Reshaping a minibinder for a barstar domain protein

The starting design is a helical minibinder of 87 residues. It lays its third and fourth helices against a barstar (barnase inhibitor) domain-containing protein from Actinomycetes, with its second and fifth helices touching at the edges. Every structure and binding effect described here is a computed prediction, not an experimental finding.

Target sequence: MEYRQLFADVRRRPGSYGLSGSFREAVAFINGCDAGNSWGLLVGFREWLALKANTEANLAWPFLVLEIAHVTAGDSEAGLALSSADEVKALEVLFEELDSFLTARNGAHGATVVIAKYLQRRG

Starting design: SKEEEIELMAKFYKKAINAKTLEEAKKVLEEAQKAGMESLELNFVKLAIQLIKEGKSPEEIRKEALDFLKEMAKYSKTFREALKRVQ

This is the structural model for those sequences.
Amino acid sequence: MEYRQLFADVRRRPGSYGLSGSFREAVAFINGCDAGNSWGLLVGFREWLALKANTEANLAWPFLVLEIAHVTAGDSEAGLALSSADEVKALEVLFEELDSFLTARNGAHGATVVIAKYLQRRG
Amino acid sequence: SKEEEIELMAKFYKKAINAKTLEEAKKVLEEAQKAGMESLELNFVKLAIQLIKEGKSPEEIRKEALDFLKEMAKYSKTFREALKRVQ
Repeated sequence: MEYRQLFADVRRRPGSYGLSGSFREAVAFINGCDAGNSWGLLVGFREWLALKANTEANLAWPFLVLEIAHVTAGDSEAGLALSSADEVKALEVLFEELDSFLTARNGAHGATVVIAKYLQRRG
Repeated sequence: SKEEEIELMAKFYKKAINAKTLEEAKKVLEEAQKAGMESLELNFVKLAIQLIKEGKSPEEIRKEALDFLKEMAKYSKTFREALKRVQ
């Protein structure tokens, strides 16, 4: 499965995948893909996002996306349900960073480079 | 404690390197998660799983997994100590 093509299609037509276009649903879909790949699809992604946010990789990756997008989750949930305006910003960052990450990582082996860069910056 | 953290890393990294099947490696990941290993530390086990899925030989998996630890060891005392115990 070519995941960059899949995620571009999910972004363009979420309804074809049973999604309403929310950030929370996109996160769940991507996590499902990761689980279906034995948790290896996103190896290094949290560290990639932490580098972009200039922060510690001590949050789950969806919250690091929100940090980059400068979005704060609403009061009534686990932090992934957003206002309509915030949904647009968060989804843009999510899909753009995910695509950039999968391109730059160049498979599972490139995760080493990303994680090492994170550790080097962290000190 | 830091010593307990390093011991867990070494334990599960040895198991991950020596896993012969995808199911065996997935079980190592599950056990490492239940043992409380941090997300950063779990990346090694996830990498080993991906190498098995790619159909790499046991020799290739060991080399690439150790290369990962060697690279992390340049920037982390914790990974450096774990690497000493895995080798």

Along binder helix 3, S39 and N43 hydrogen bond to the target's R46 and E47, respectively, while L40 rests against target E47 and L119. Farther along, binder L47 meets target A108, and binder Q50 and K53 hydrogen bond to N37 in a target loop. Binder helix 4 sets F68, E71, M72 and Y75 along the target's helical stretch from T112 to Q120.

Each design below makes swaps in the working design, meaning the best binder so far, and is compared with it.

1. K46M+K53Y has a strongly unfavorable predicted effect on binding. In the working design, K46 lies against target W39 and V43, and K53 hydrogen bonds to target N37. The swaps remove two positive charges and bring a bulky ring to the target loop. The variant cannot be placed reliably on the target, so its contacts offer no explanation.

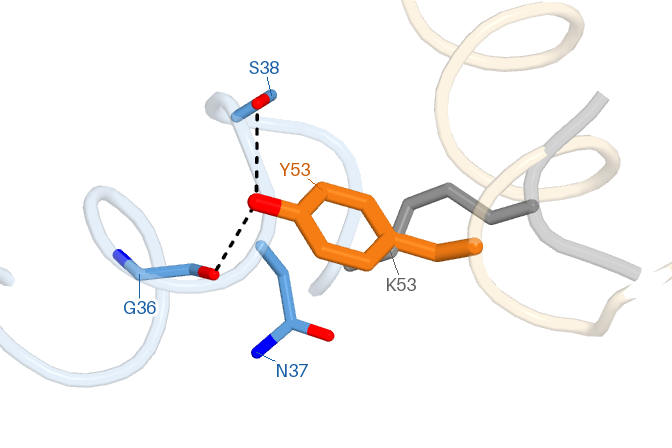
K53Y near target G36, N37 and S38, with the old side chain in gray, the new one in orange and target residues in blue. These views use one predicted model apiece and draw its polar contacts as dashes; the discussion ignores those that don't recur across predictions.

2. In this binder, L22V+Q50T+E54Q+Y75E is predicted to reduce binding. The shorter threonine at 50 loses glutamine's hydrogen bond to the target N37 backbone and its packing against target A108. Glutamate at 75 still meets target L119 and Q120, but puts a charge beside that leucine. Either change could be costly, whereas binder positions 22 and 54 hardly touch the target to begin with.

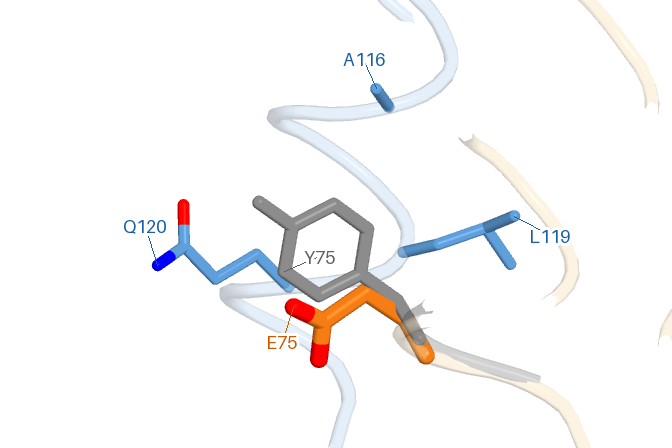
Y75E beside target A116, L119 and Q120.

3. With N43T+E54L+F68A+E71H, the modelled association with the target seems to deteriorate sharply. Binder N43 normally hydrogen bonds to target E47 and touches target V43 and I115, while binder F68 covers target T112 and I115. Shortening both may hollow out the middle of the interface, though no dependable bound structure emerges to show it.

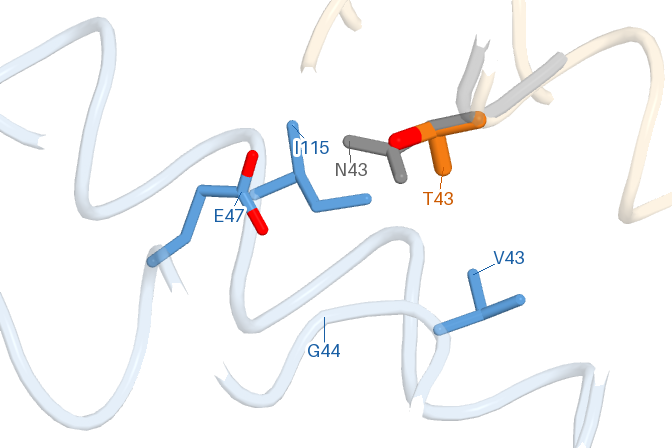
N43T, with the variant laid onto the working design's pose, near target V43, G44, E47 and I115.

4. For Y75Q, the computed effect on binding is unfavorable. Glutamine touches target L119 and Q120 just as tyrosine does, so no lost partner explains the drop. A plausible reading is that a flat ring covers this patch better than a flexible polar chain.

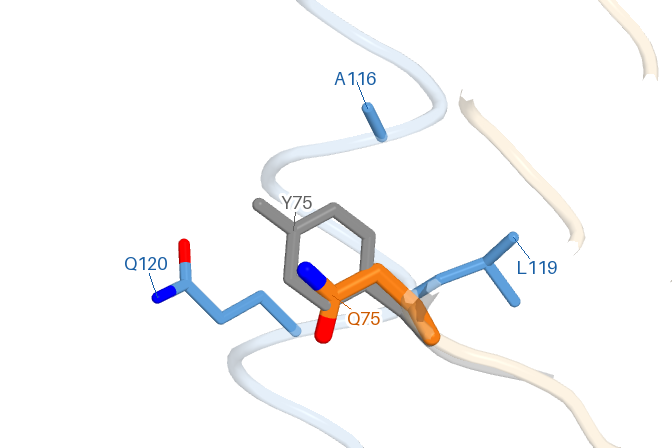
Y75Q beside target A116, L119 and Q120.

5. In this binder, L40W+L51S is expected to reduce binding greatly. Binder L40 fits against target E47 and L119, while L51 has no lasting contact with the target. Tryptophan may be too large for that space, or serine may weaken the binder's own helix. The variant's placement is too uncertain to tell.

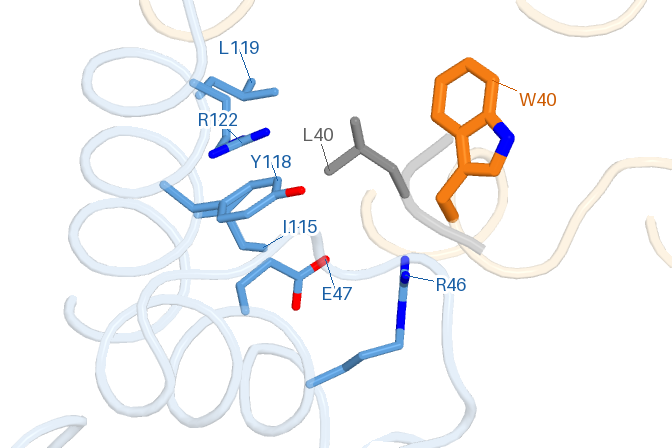
L40W among target R46, E47, I115, Y118, L119 and R122.

6. With N43Y+I49F+L51D+F68Y, predicted association appears to worsen severely. Tyrosine at 43 puts a large ring where a small amide hydrogen bonds to target E47, and tyrosine at 68 adds a hydroxyl near target T112 and I115. Crowding is a reasonable guess, but with four swaps and no convincing bound arrangement, the cause stays open.

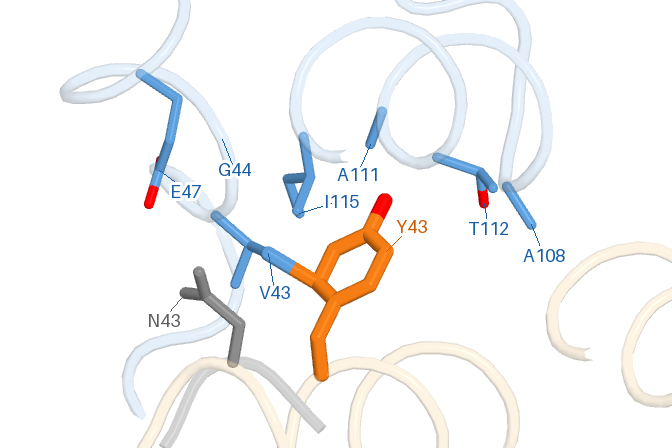
N43Y with nearby target residues, including V43, E47 and I115.

7. L47E comes out as highly unfavorable for predicted binding. The original leucine sits against target A108, and with glutamate there the binder finds no well-defined position on the target. This single swap suggests that the site needs a nonpolar side chain, probably because burying a carboxylate against alanine strips away its water and offers nothing in return.

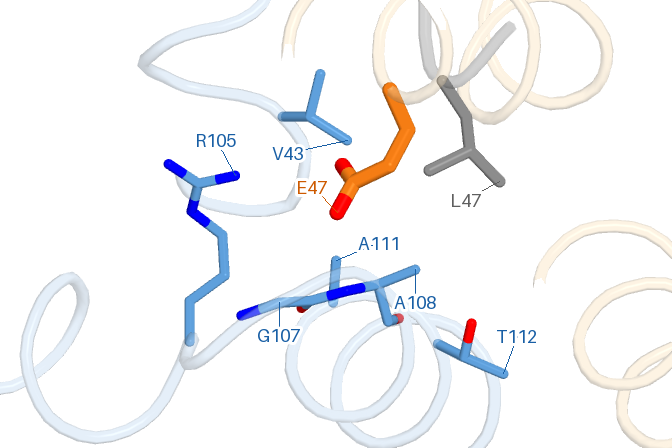
L47E facing target V43, R105, G107, A108, A111 and T112.

8. In this binder, L40H+F68T lowers predicted binding. Histidine at 40 gives up leucine's contacts with target E47 and L119 and only grazes target R46. Threonine at 68 keeps target T112 but no longer reaches I115. Binder M72 also loses target A116, and binder F79 loses target L119, which suggests that the hydrophobic packing loosens beyond the swapped positions.

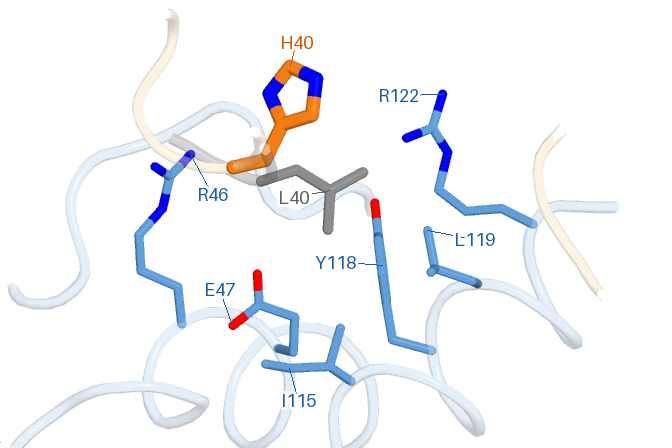
L40H among target R46, E47, I115, Y118, L119 and R122.

9. With L47I+E54D+I61V+Y75H, the modelled association seems to improve. Isoleucine keeps position 47 nonpolar while shifting its contact from target A108 to V43. Histidine keeps a ring at 75, still against target L119 and Q120. Binder D54 only brushes the target and V61 stays clear of it. No single swap can take the credit, and all four enter the working design.

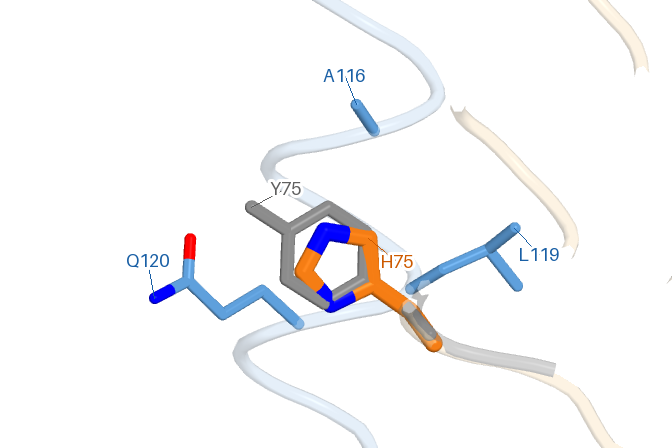
Y75H beside target A116, L119 and Q120.

10. M72L has a favorable predicted effect on binding. Leucine meets the same target residues as methionine, I115, A116 and L119, and binder N43 loses its contact with target V43, so the contacts alone do not explain the gain. Leucine is less flexible and may pay a smaller price for settling onto this nonpolar patch. The swap is carried forward.

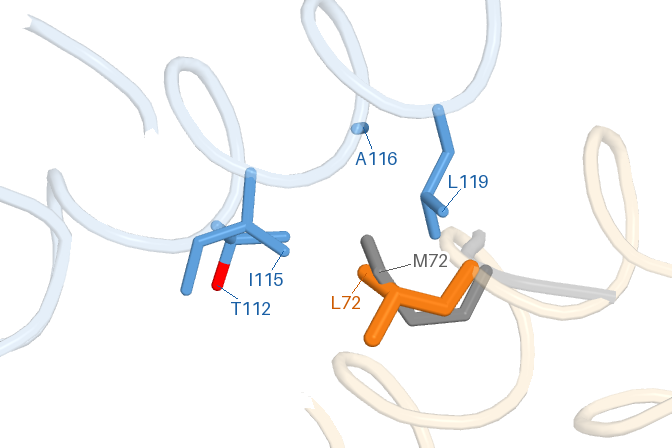
M72L against target T112, I115, A116 and L119.

11. In this binder, K26Q+K46M+K53T+F68L leaves predicted binding about the same. Binder Q26 gains a hydrogen bond to target S38, and M46 adds target W39, but T53 loses the bond to target N37. Leucine at 68 keeps target T112 and trades I115 for A108 and H109. Gains and losses may cancel, and the working design is unchanged. K46M also appears in design 1, so that drop may owe more to K53Y or to the surrounding sequence.

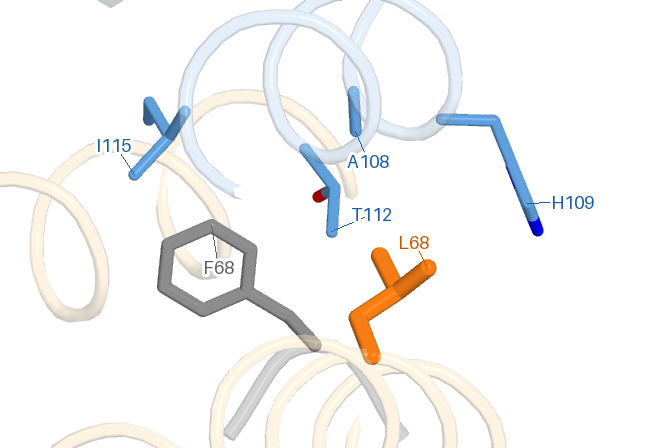
F68L near target A108, H109, T112 and I115.

12. With T21N+S39Y+D54E+H75D, the computed association seems to hold. Tyrosine at 39 touches target R46 without serine's hydrogen bond, while glutamate at 54 gains a bond to the target A108 backbone. Aspartate at 75 keeps target L119 and Q120 but loses A116. A ring at 75 is evidently dispensable in this combination, perhaps because the new bond compensates. These swaps are not kept.

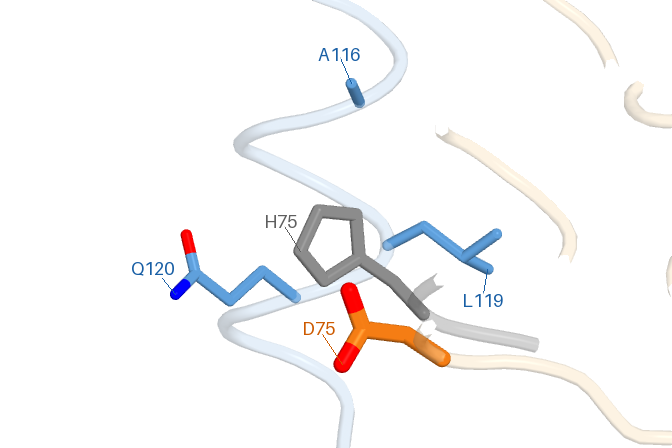
H75D beside target A116, L119 and Q120.

13. For K26H+K46W+Q50H+K56L, the predicted effect is strongly unfavorable. New hydrogen bonds form from binder H26 to target S38 and from H50 to the target A108 backbone, and W46 still meets target V43. However, binder L29 loses target W39, and binder F68 loses target I115. The bulkier side chains may be pushing the existing nonpolar contacts apart.

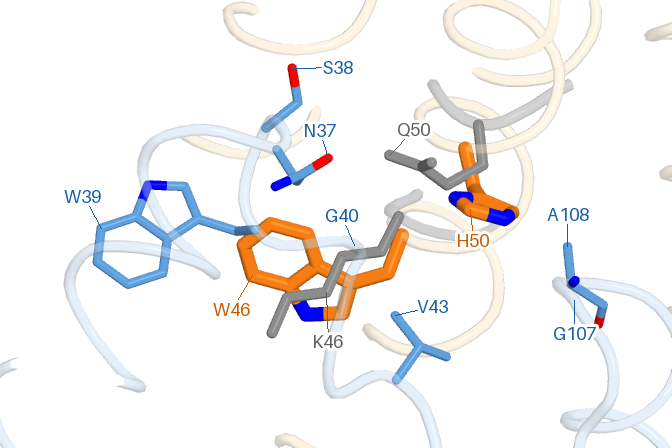
K46W+Q50H with target N37 through G40, V43, G107 and A108.

14. In this binder, Q50S is predicted to weaken binding. Glutamine only grazes target G40 in the working design, and serine makes no lasting contact at all. Binder K53 also loses its hydrogen bond to target N37, although binder N43 regains target V43. Glutamine may help seat this end of the helix more than its light contact implies.

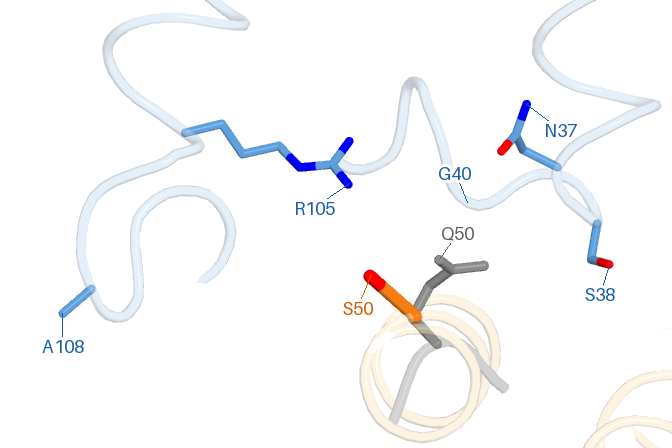
Q50S near target N37, S38, G40, R105 and A108.

15. With E71W, the modelled association seems to deteriorate. Glutamate touches target T112, and tryptophan extends that reach to V113 and A116. Meanwhile, binder H75 loses target A116. The large ring may be displacing its neighbor, so a wider footprint need not mean a better fit.

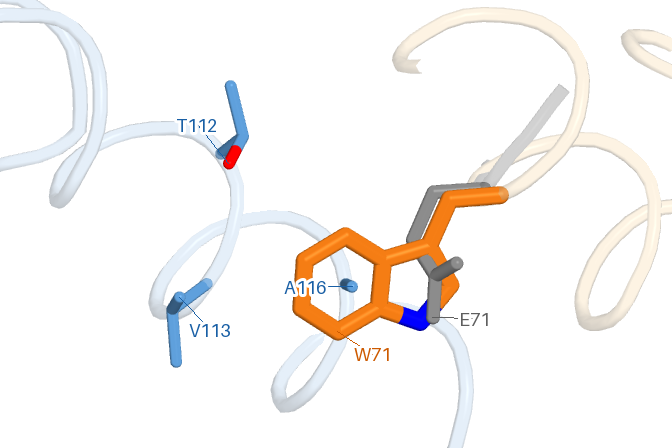
E71W against target T112, V113 and A116.

16. Q50L+L51H+D54E+F79V is computed to be very unfavorable for binding. Binder L50, H51 and E54 all gain contact with target A108, E54 through a hydrogen bond to its backbone. Yet valine at 79 cannot reach target L119 as phenylalanine does, and binder K53, E71 and H75 lose target N37, T112 and A116, respectively. The local gains seem to come at the expense of the wider interface.

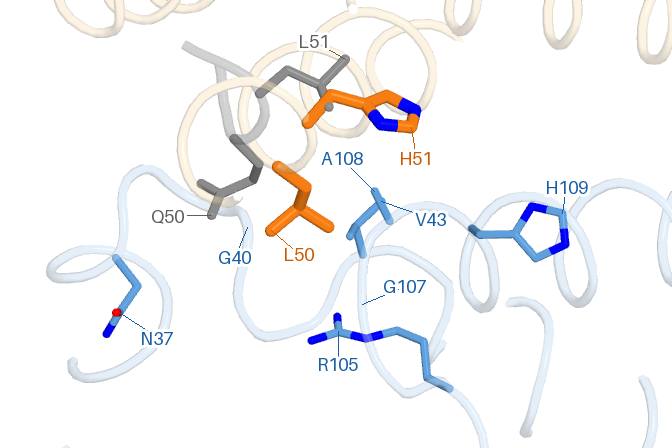
Q50L+L51H with nearby target residues, including N37, G40, V43 and A108.

17. In this binder, I49V+I52V boosts predicted binding. Position 49 only skims target S38 before and after, and position 52 has no lasting target contact. Elsewhere, binder N43 regains target V43. The direct contacts do not explain the improvement, though trimming these side chains may let helix 3 settle differently. Both swaps join the working design.

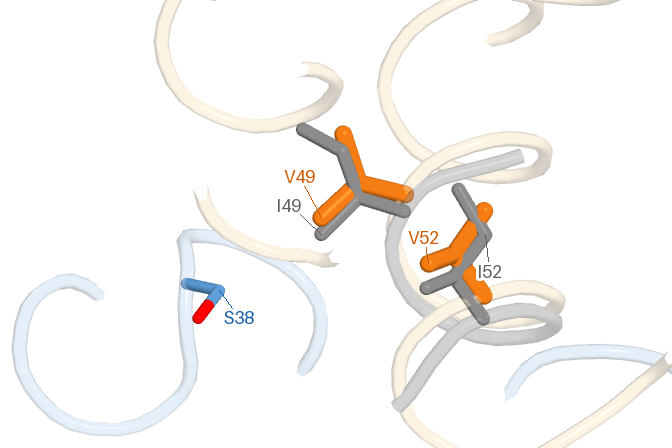
I49V+I52V with target S38.

The best design overall is design 17, which carries L47I+I49V+I52V+E54D+I61V+M72L+Y75H. It is predicted to bind far better than the starting design, and its interface is modelled with confidence.

Final design: SKEEEIELMAKFYKKAINAKTLEEAKKVLEEAQKAGMESLELNFVKIAVQLVKDGKSPEEVRKEALDFLKELAKHSKTFREALKRVQ

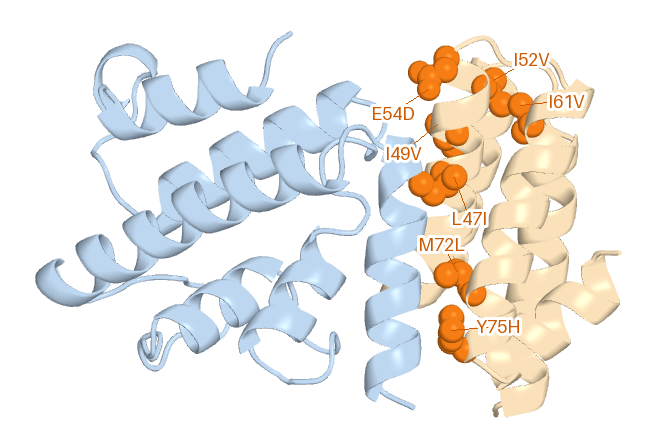
The whole final complex, with the target in pale blue, the binder in pale orange and side chains that differ from the start as orange spheres.

The predictions favor a binder that covers the target's V43, I115, A116 and L119 with closely fitting nonpolar side chains. In the final binder, L40, I47, F68, L72 and F79 do this job, while L29 and K46 cover target W39. The clearest lessons come from single swaps: leucine does better than methionine at 72, and glutamate does far worse than leucine at 47. At 75, tyrosine does better than glutamine, and histidine is part of an improved combination.

Around that core, the favored designs keep polar side chains that can hydrogen bond: binder S39 to target R46, binder N43 to target E47, and binder Q50 and K53 to the target N37 backbone. Every design that replaces binder L40, N43 or Q50 fares worse, though only Q50 is tested alone. The bonds from binder positions 39 and 53 can be given up in some combinations.

The predictions argue against a negative charge at binder position 47 and tryptophan at 71. More tentatively, they disfavor large rings at 40, 43 and 46 and small side chains at 68 and 79. Overall, they favor conservative changes of shape that preserve the existing packing over new contacts that disturb it.